Target: prefoldin from Scenedesmaceae, possibly a single domain of it: MAHSNRIDLNAKIRNYEQFANDVLKVDLQKTVEQRAKCQLEIEELEELRRNVQQLQQQQEEGQTTLKTRVELGSGVFCRAAVPDTSRLFIGIGLGFHLEVTLLEASRVIILRQQALRVQLGRCIDKAARIKAHLKFVAQAIHELMQLPAAQ

Starting minibinder: SRRVRPRVLSAELHGEPDGSVVIVIEVEIEETDDDVTVTRRLRLPVDPGGKILSSRLLAEVVRPN

Predicted complex (target, then binder):
């Protein structure tokens, strides 16, 4: 009976260790990476919002075109002018772009940031739950290793 | 040698995923030596002074005339 209890106990410890290492720690790493991605995307959208605000200010000052020179190689240049700086193309995924006014762009950015902040909160909560689960598993292994039947 | 003047087909403002604003242009270039027309799509950073900081080729299509 003592030998059978030791085999069952060691199997439980091994199962807990495997679950912690192969599932929980892997899921935690993925969740931390998702959290970082959300934080970065929020920051990138904030930069875009500031650039859109700058364009709005230029529009209010009467600047509605943007001129540039382009080098095409072999000493060849061309001049290009954006005819309407009050409109902006924004990527919406899968290679699609949406043409919007500067006001519409600001609204889209805010809505997207709000959605990302919800997702970020979910990532924070999930990481906390995985960490709590890892702590519980570590305690369970410790308690199993202290049982007299393992002696 | 004589060169065909490039023709700008479009120039648009784009908001990029990194938060920058750029100009995306399409330019048509007739190359008489090879008897082809080349269309290039280029990405240009926006500088307040209109200065070209760097450009990146997005796509190129070559068509025989």
């Amino acid at each position: 009976m003592a030998h059978s209890n030791r085999i069952d106990l060691n199997a439980k410890i091994r199962n807990y260790e495997q679950f912690a290492n192969d599932v929980l720690k892997v899921d935690l790493q993925k969740t931390v990476e998702q959290r970082a991605k959300c934080q970065l995307e929020i920051e990138e959208l904030e930069e875009l919002r500031r650039n859109v605000q700058q364009l709005q200010q230029q529009q209010e000052e009467g600047q509605t075109t943007l001129k540039t020179r382009v080098e095409l190689g072999s000493g060849v240049f061309c001049r290009a002018a954006v005819p309407d700086t009050s409109r902006l193309f924004i990527g919406i995924g899968l290679g699609f772009h949406l043409e919007v006014t500067l006001l519409e762009a600001s609204r889209v950015i805010i809505l997207r940031q709000q959605a990302l902040r919800v997702q970020l909160g979910r990532c924070i909560d999930k990481a906390a739950r995985i960490k709590a689960h890892l702590k519980f598993v570590a305690q369970a292994i410790h308690e199993l290793m202290q049982l007299p039947a393992a002696q | 040698s004589r060169r065909v003047r490039p023709r700008v087909l479009s120039a648009e403002l784009h908001g990029e995923p990194d938060g920058s604003v750029v100009i995306v242009i399409e330019v048509e270039i007739e190359e008489t030596d090879d008897d082809v027309t080349v269309t290039r799509r280029l990405r240009l950073p926006v500088d307040p002074g209109g200065k070209i900081l760097s450009s990146r080729l997005l796509a190129e299509v070559v068509r025989p005339n």

Nothing here is measured: every structure and every effect on binding is a computed prediction.

## Step 1: V21→L

Q: Binder V21, on the second strand, rests against the target's helical L55. What is the predicted consequence of V21→L for binding?

A: Binding is predicted to strengthen, and this becomes the running best. Leucine keeps L55 and also reaches target N51, probably filling the space beside the helix better. Binder G50 gains a backbone hydrogen bond to target T68, while binder G19 loses one to target L48.

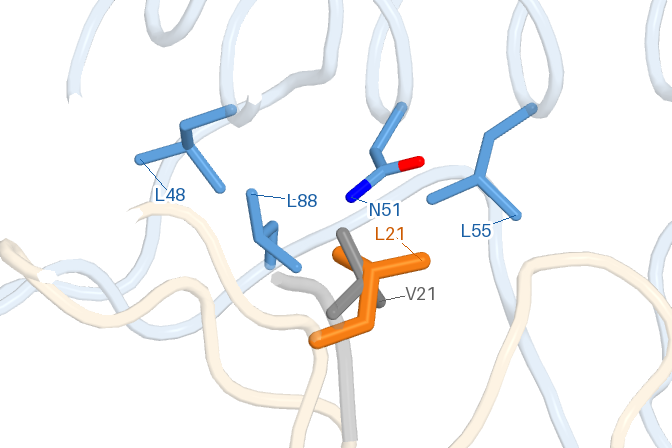
V21→L beside target L48, N51, L55 and L88, with the old side chain gray, the new one orange and target residues blue. Dashes in these pictures mark polar contacts in a single prediction; the description keeps to bonds found in a majority of the models.

## Step 2: L21→E

Q: Binder L21 now lies against target N51 and L55. Does L21→E weaken predicted binding?

A: Yes, greatly. No reliable bound arrangement emerges, so new contacts cannot be assigned. Burying a charge beside a hydrophobic leucine is likely costly.

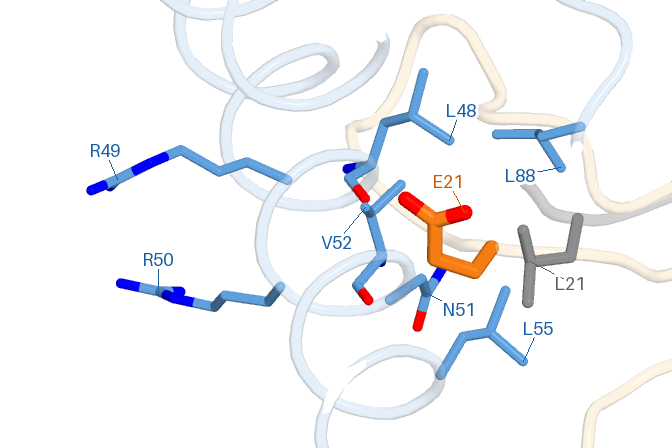
L21→E laid onto the earlier pose, near target L48, N51, L55 and L88.

## Step 3: L21→Q

Q: True or false: L21→Q, replacing the same binder leucine against target N51 and L55, strengthens predicted binding.

A: False; predicted binding gets far weaker, again without a trustworthy placement. Glutamine is neutral, so charge alone cannot explain step 2. The site seems to need a nonpolar side chain.

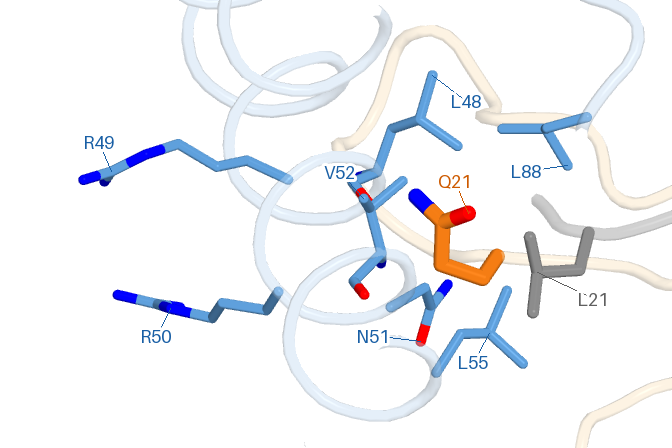
L21→Q laid onto the earlier pose, near target L48, N51, L55 and L88.

## Step 4: G15→V

Q: Binder G15, on the first strand, hydrogen-bonds backbone to backbone with target F89. Should the G15→V variant bind worse than the running best?

A: Yes, it is predicted to be worse. Valine keeps that bond and meets target L48, L88 and I90, while binder D18 reaches target E44. More contact need not mean a better fit: a side chain here may crowd the paired strands.

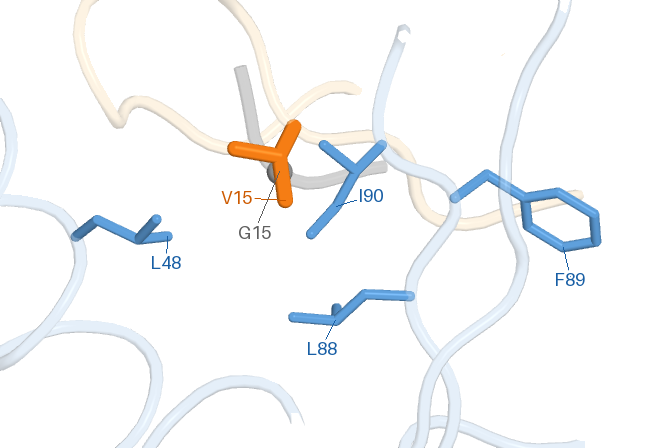
G15→V with target L48, L88, F89 and I90.

## Step 5: G15→S

Q: Does predicted binding get worse or better with G15→S, at the same binder glycine paired with target F89?

A: Worse, most likely. Serine keeps the pairing, touches target L48 and I90, and hydrogen-bonds to the G91 backbone. Binder I23 and I52 gain contacts, but binder L13 loses target T85, and binder P48 loses target N51 and Q58. Even a small side chain seems to disturb the fit.

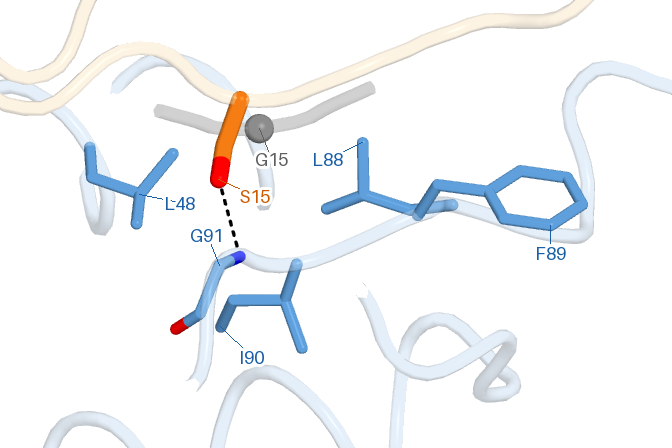
G15→S with target L48, L88, F89, I90 and G91.

## Step 6: G50→Y

Q: Binder G50, in a loop, hydrogen-bonds through its backbone to target T68. Claim: G50→Y is predicted to beat the running best. Agree or disagree?

A: Disagree; it is expected to bind worse. Tyrosine finds no lasting partner and the binder shifts. Contacts form elsewhere, but binder P48 loses its bond to target Q58, and binder I52 leaves target T68 and V70. The loop may depend on glycine's backbone freedom.

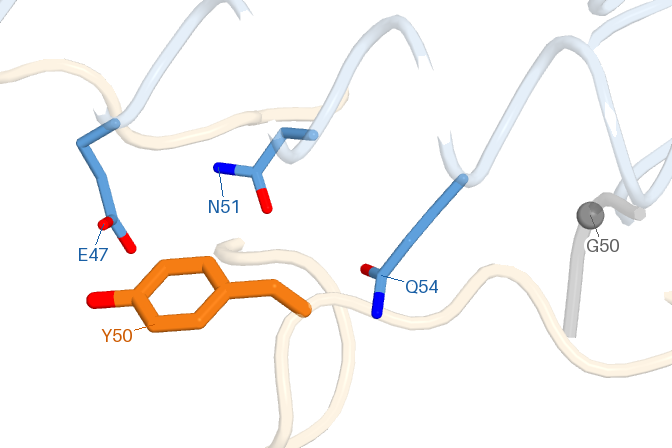
G50→Y with the old binder laid onto the new pose, near target E47, N51 and Q54.

## Step 7: E16→K

Q: Binder E16, on the first strand, grazes target L48 and H97. What does E16→K do to predicted binding?

A: Predicted binding becomes weaker. Lysine only brushes L48. Histidine may prefer an acidic neighbor, though such faint contacts explain little.

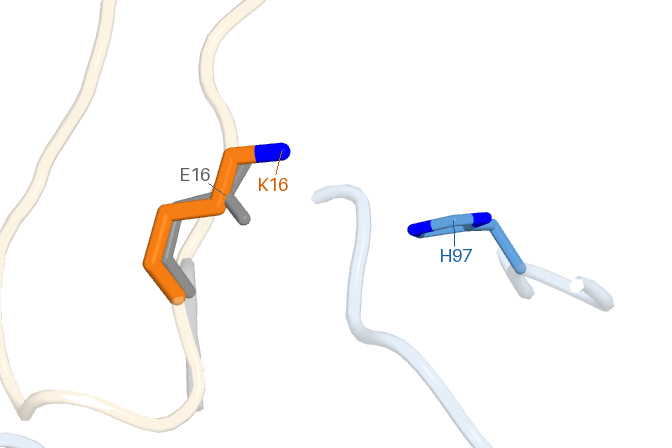
E16→K beside target H97.

## Step 8: L21→F

Q: Does L21→F, at the binder leucine touching target N51 and L55, weaken predicted binding?

A: Yes, severely, leaving no dependable bound structure. Phenylalanine is hydrophobic, but its rigid ring is probably too large. Taken together, the substitutions here suggest a nonpolar space of about leucine's size.

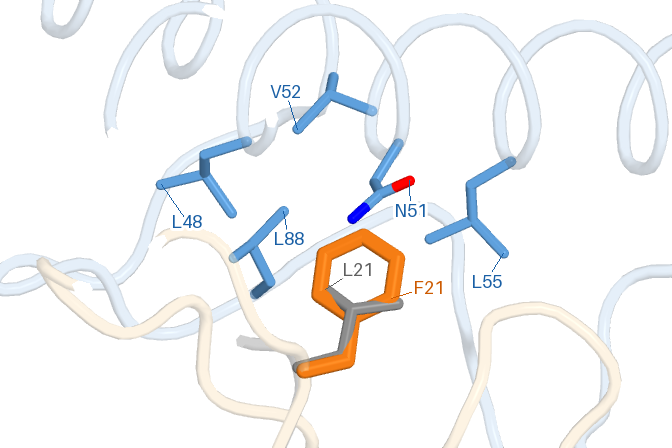
L21→F among target L48, N51, V52, L55 and L88.

## Step 9: G50→S

Q: True or false: G50→S, at the binder glycine bonded to target T68, strengthens predicted binding.

A: False; predicted binding gets far weaker, and the binder's position is uncertain. Small serine fares worse than tyrosine, so bulk alone is not the explanation. The loop may need a backbone shape that glycine adopts most easily.

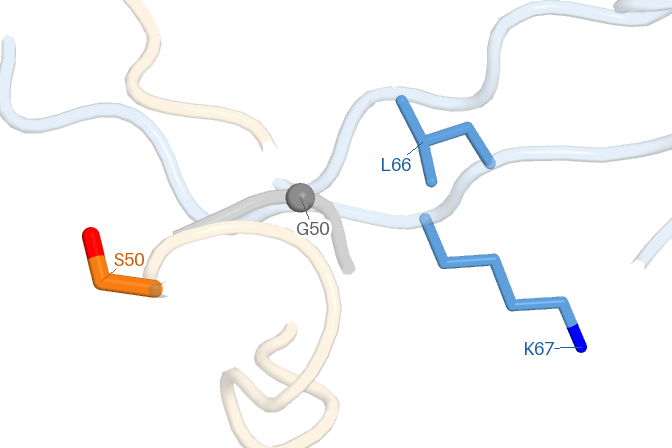
G50→S laid onto the earlier pose, near target L66 and K67.

## Step 10: I52→T

Q: Binder I52, in the same loop, sits against target T68 and V70. Would we expect I52→T to bind worse than the running best?

A: Yes, far worse in the prediction. Threonine makes no persistent contact. Binder I23 gains target L66, but binder G50 loses target T68 and binder L13 loses target T85. Threonine is branched like isoleucine but smaller and polar, so a hydrophobic anchor for the loop is probably gone.

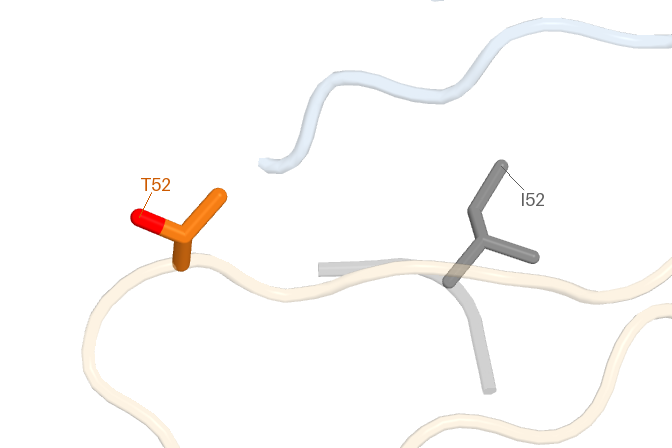
I52→T with the old binder laid onto the new pose and no target residue close enough to draw.

## Step 11: R2→H

Q: Binder R2, near the chain's start, just brushes target S74. Is predicted binding worse or better with R2→H?

A: Most likely neither, so the running best stands. Histidine has no stable partner, and binder P17 gains contact with target G91. Position 2 appears too peripheral to matter much.

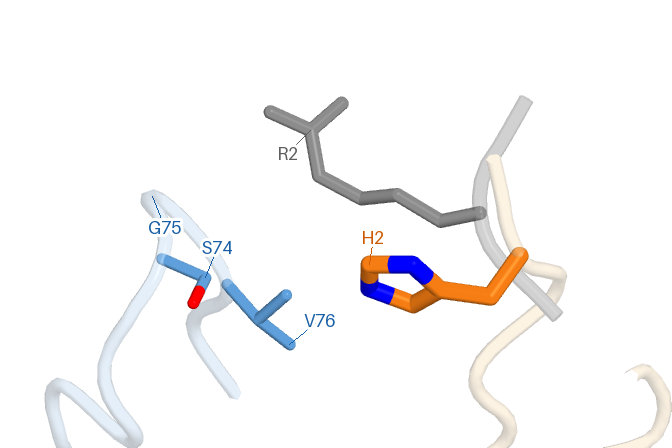
R2→H near target S74, G75 and V76.

## Step 12: P17→E

Q: Binder P17, in a loop, lightly touches target E44 and L45. Claim: P17→E is a better predicted binder than the running best. Agree or disagree?

A: Disagree; it is predicted to be about equal and is not kept. Glutamate only skims E44, perhaps too loosely for the like charges to matter.

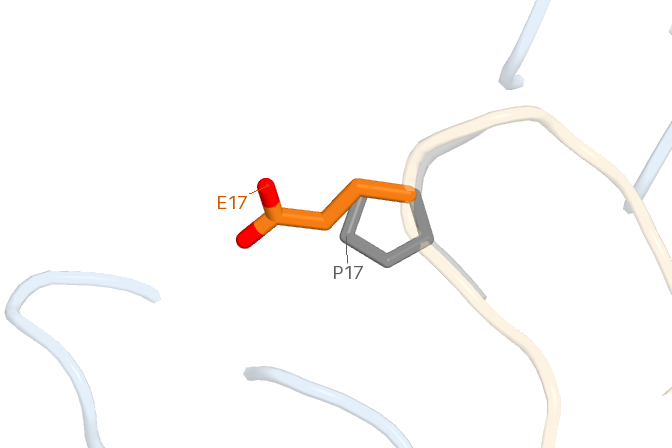
P17→E, with no target residue close enough to draw.

## Step 13: D47→T

Q: Binder D47, a loop residue, has no consistent contact with the target. What consequence is predicted for D47→T?

A: Binding is predicted to become stronger, giving a new running best. Threonine only grazes target L66, which hardly explains the gain. Removing a charge or altering the loop's preferred shape might help.

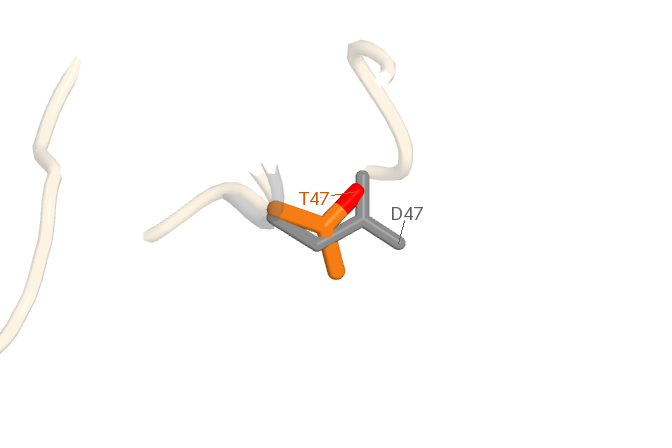
D47→T, with no target residue close enough to draw.

## Step 14: V27→L

Q: Binder V27, on the second strand, leans on target L72. Does V27→L weaken predicted binding?

A: No, predicted binding looks unaffected, and valine stays. Leucine lightly touches target V70, L72 and C78, apparently trading a firm contact for looser ones on the same nonpolar surface.

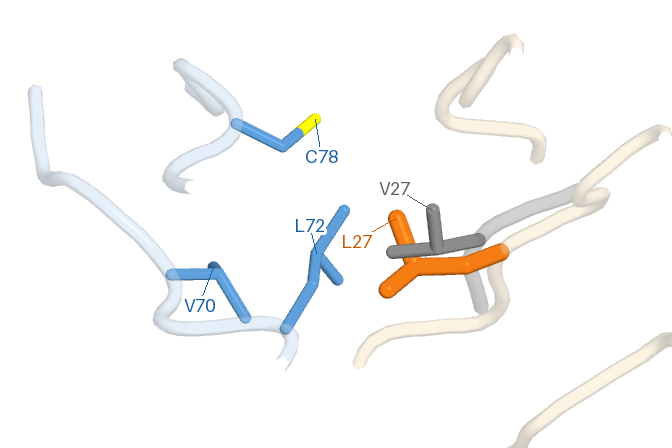
V27→L with target V70, L72 and C78.

## Step 15: P48→Q

Q: Binder P48 lies against the target helix at N51 and Q54, and its backbone hydrogen-bonds to Q58. True or false: P48→Q strengthens predicted binding.

A: False; predicted binding gets much weaker. Glutamine hydrogen-bonds to target E47 and, through its backbone, to Q54. Binder I23 gains target L66, but binder L13, L44 and G50 lose target T85, V70 and T68, respectively. Proline's rigid ring probably positions the loop in a way the new bonds cannot replace.

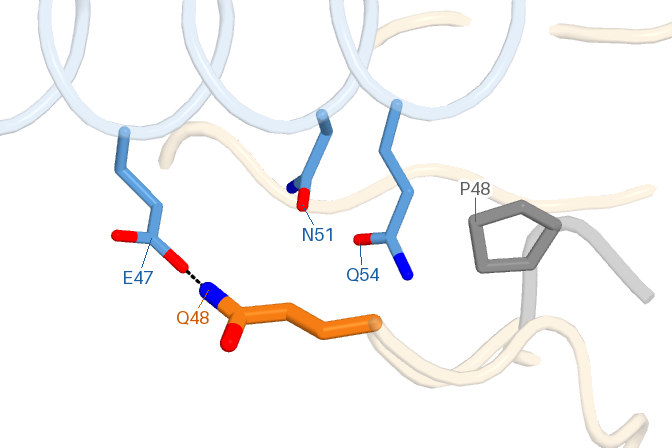
P48→Q with the old binder laid onto the new pose, near target E47, N51 and Q54.

## Step 16: G49→K

Q: Binder G49, next along the loop, skims target Q58 and L66. Should G49→K bind worse than the running best?

A: No, it is predicted to be about the same and is not kept. Lysine makes the same faint contacts. Unlike position 50, this one seems able to accommodate a side chain.

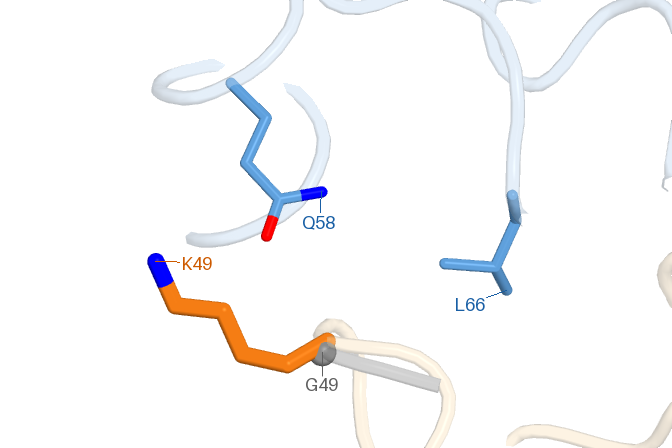
G49→K near target Q58 and L66.

## Step 17: L13→I

Q: Binder L13, on the first strand, nestles against target T85 and L88 and pairs its backbone with F89. Does L13→I make predicted binding worse or better?

A: Worse, most likely. Isoleucine keeps those contacts and adds target L55 and V82, but binder I52 loses target V70. Branching closer to the backbone may nudge the binder out of its best fit.

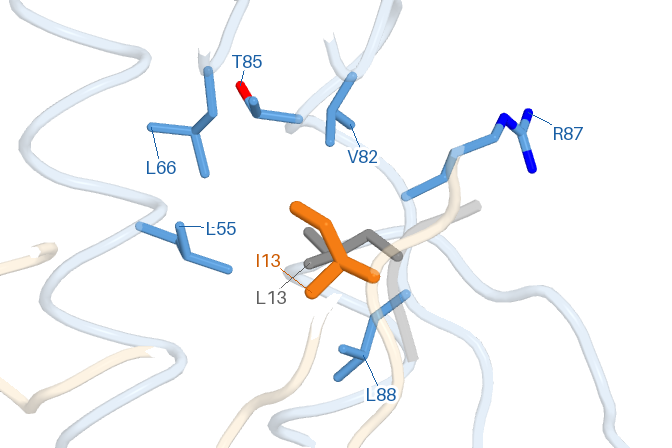
L13→I among target L55, L66, V82, T85, R87 and L88.

## Step 18: H14→F

Q: Binder H14, on the first strand, rests on target F89. Claim: H14→F is predicted to outperform the running best. Agree or disagree?

A: Agree, it is expected to bind better and becomes the running best. Phenylalanine contacts both target F89 and H97, and its nonpolar ring probably suits this aromatic patch. Binder E16 now hydrogen-bonds to H97, while binder L13 and I23 gain target V82 and L66, respectively.

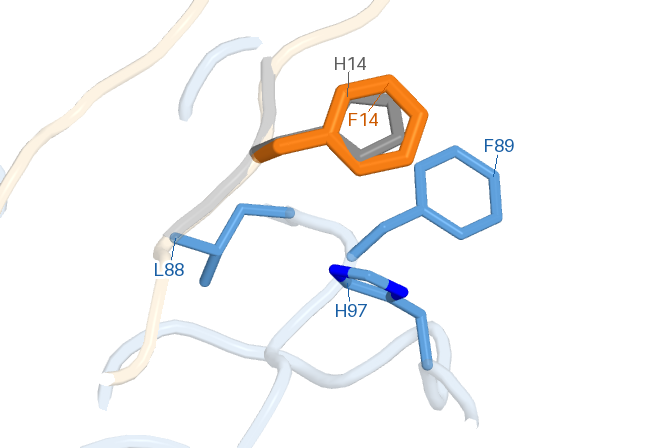
H14→F with target L88, F89 and H97.

## Step 19: I25→L

Q: Binder I25, on the second strand, touches target V70. What is the predicted effect of I25→L on binding?

A: Essentially none is predicted, and isoleucine stays. Leucine keeps V70 and adds target A80, while binder V8 loses target C78 and binder I23 loses target L66. The gains and losses may cancel.

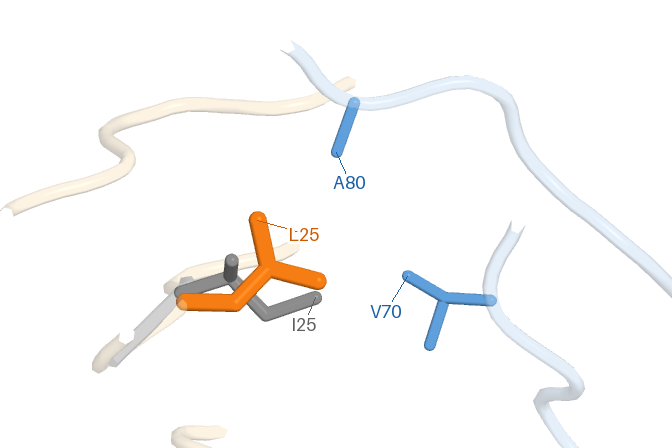
I25→L with target V70 and A80.

## The final design

The best design overall carries V21→L/D47→T/H14→F. It is predicted to bind far better than the starting design, with a confidently modelled interface.

Final sequence: SRRVRPRVLSAELFGEPDGSLVIVIEVEIEETDDDVTVTRRLRLPVTPGGKILSSRLLAEVVRPN

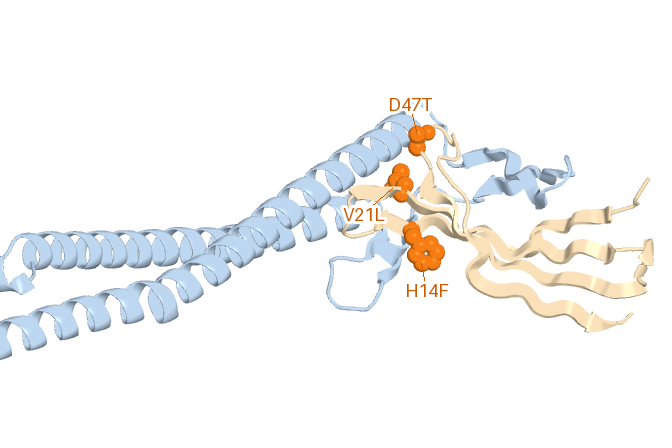
The final complex, with the target pale blue, the binder pale orange and side chains that differ from the start as orange spheres.

## What this target wants

The predictions favor a binder strand that pairs with the target backbone at F89 and G91. Along it, they prefer leucine at binder position 13, phenylalanine at 14 against target F89 and H97, glycine at 15, and glutamate over lysine at 16.

They also favor nonpolar cover for the target's strands. Binder I23, I25, V27, I29 and L44 lie across target L66, V70, L72 and V82, with leucine tolerated at 25 and 27. Against target N51 and L55, binder position 21 does best with leucine; valine is less favorable, and the charged, polar and aromatic replacements tried are far worse.

In the binder loop, the predictions favor P48 against the helix, G50 bonded to target T68, and hydrophobic I52 on target T68 and V70. Threonine beats aspartate at 47 for unclear reasons, while binder positions 2, 17 and 49 tolerate the substitutions tried.

The changes to avoid, on these predictions, are side chains at binder 15 or 50, loss of the proline at 48, polar residues at 21 or 52, and extra contacts that come at the expense of the overall fit.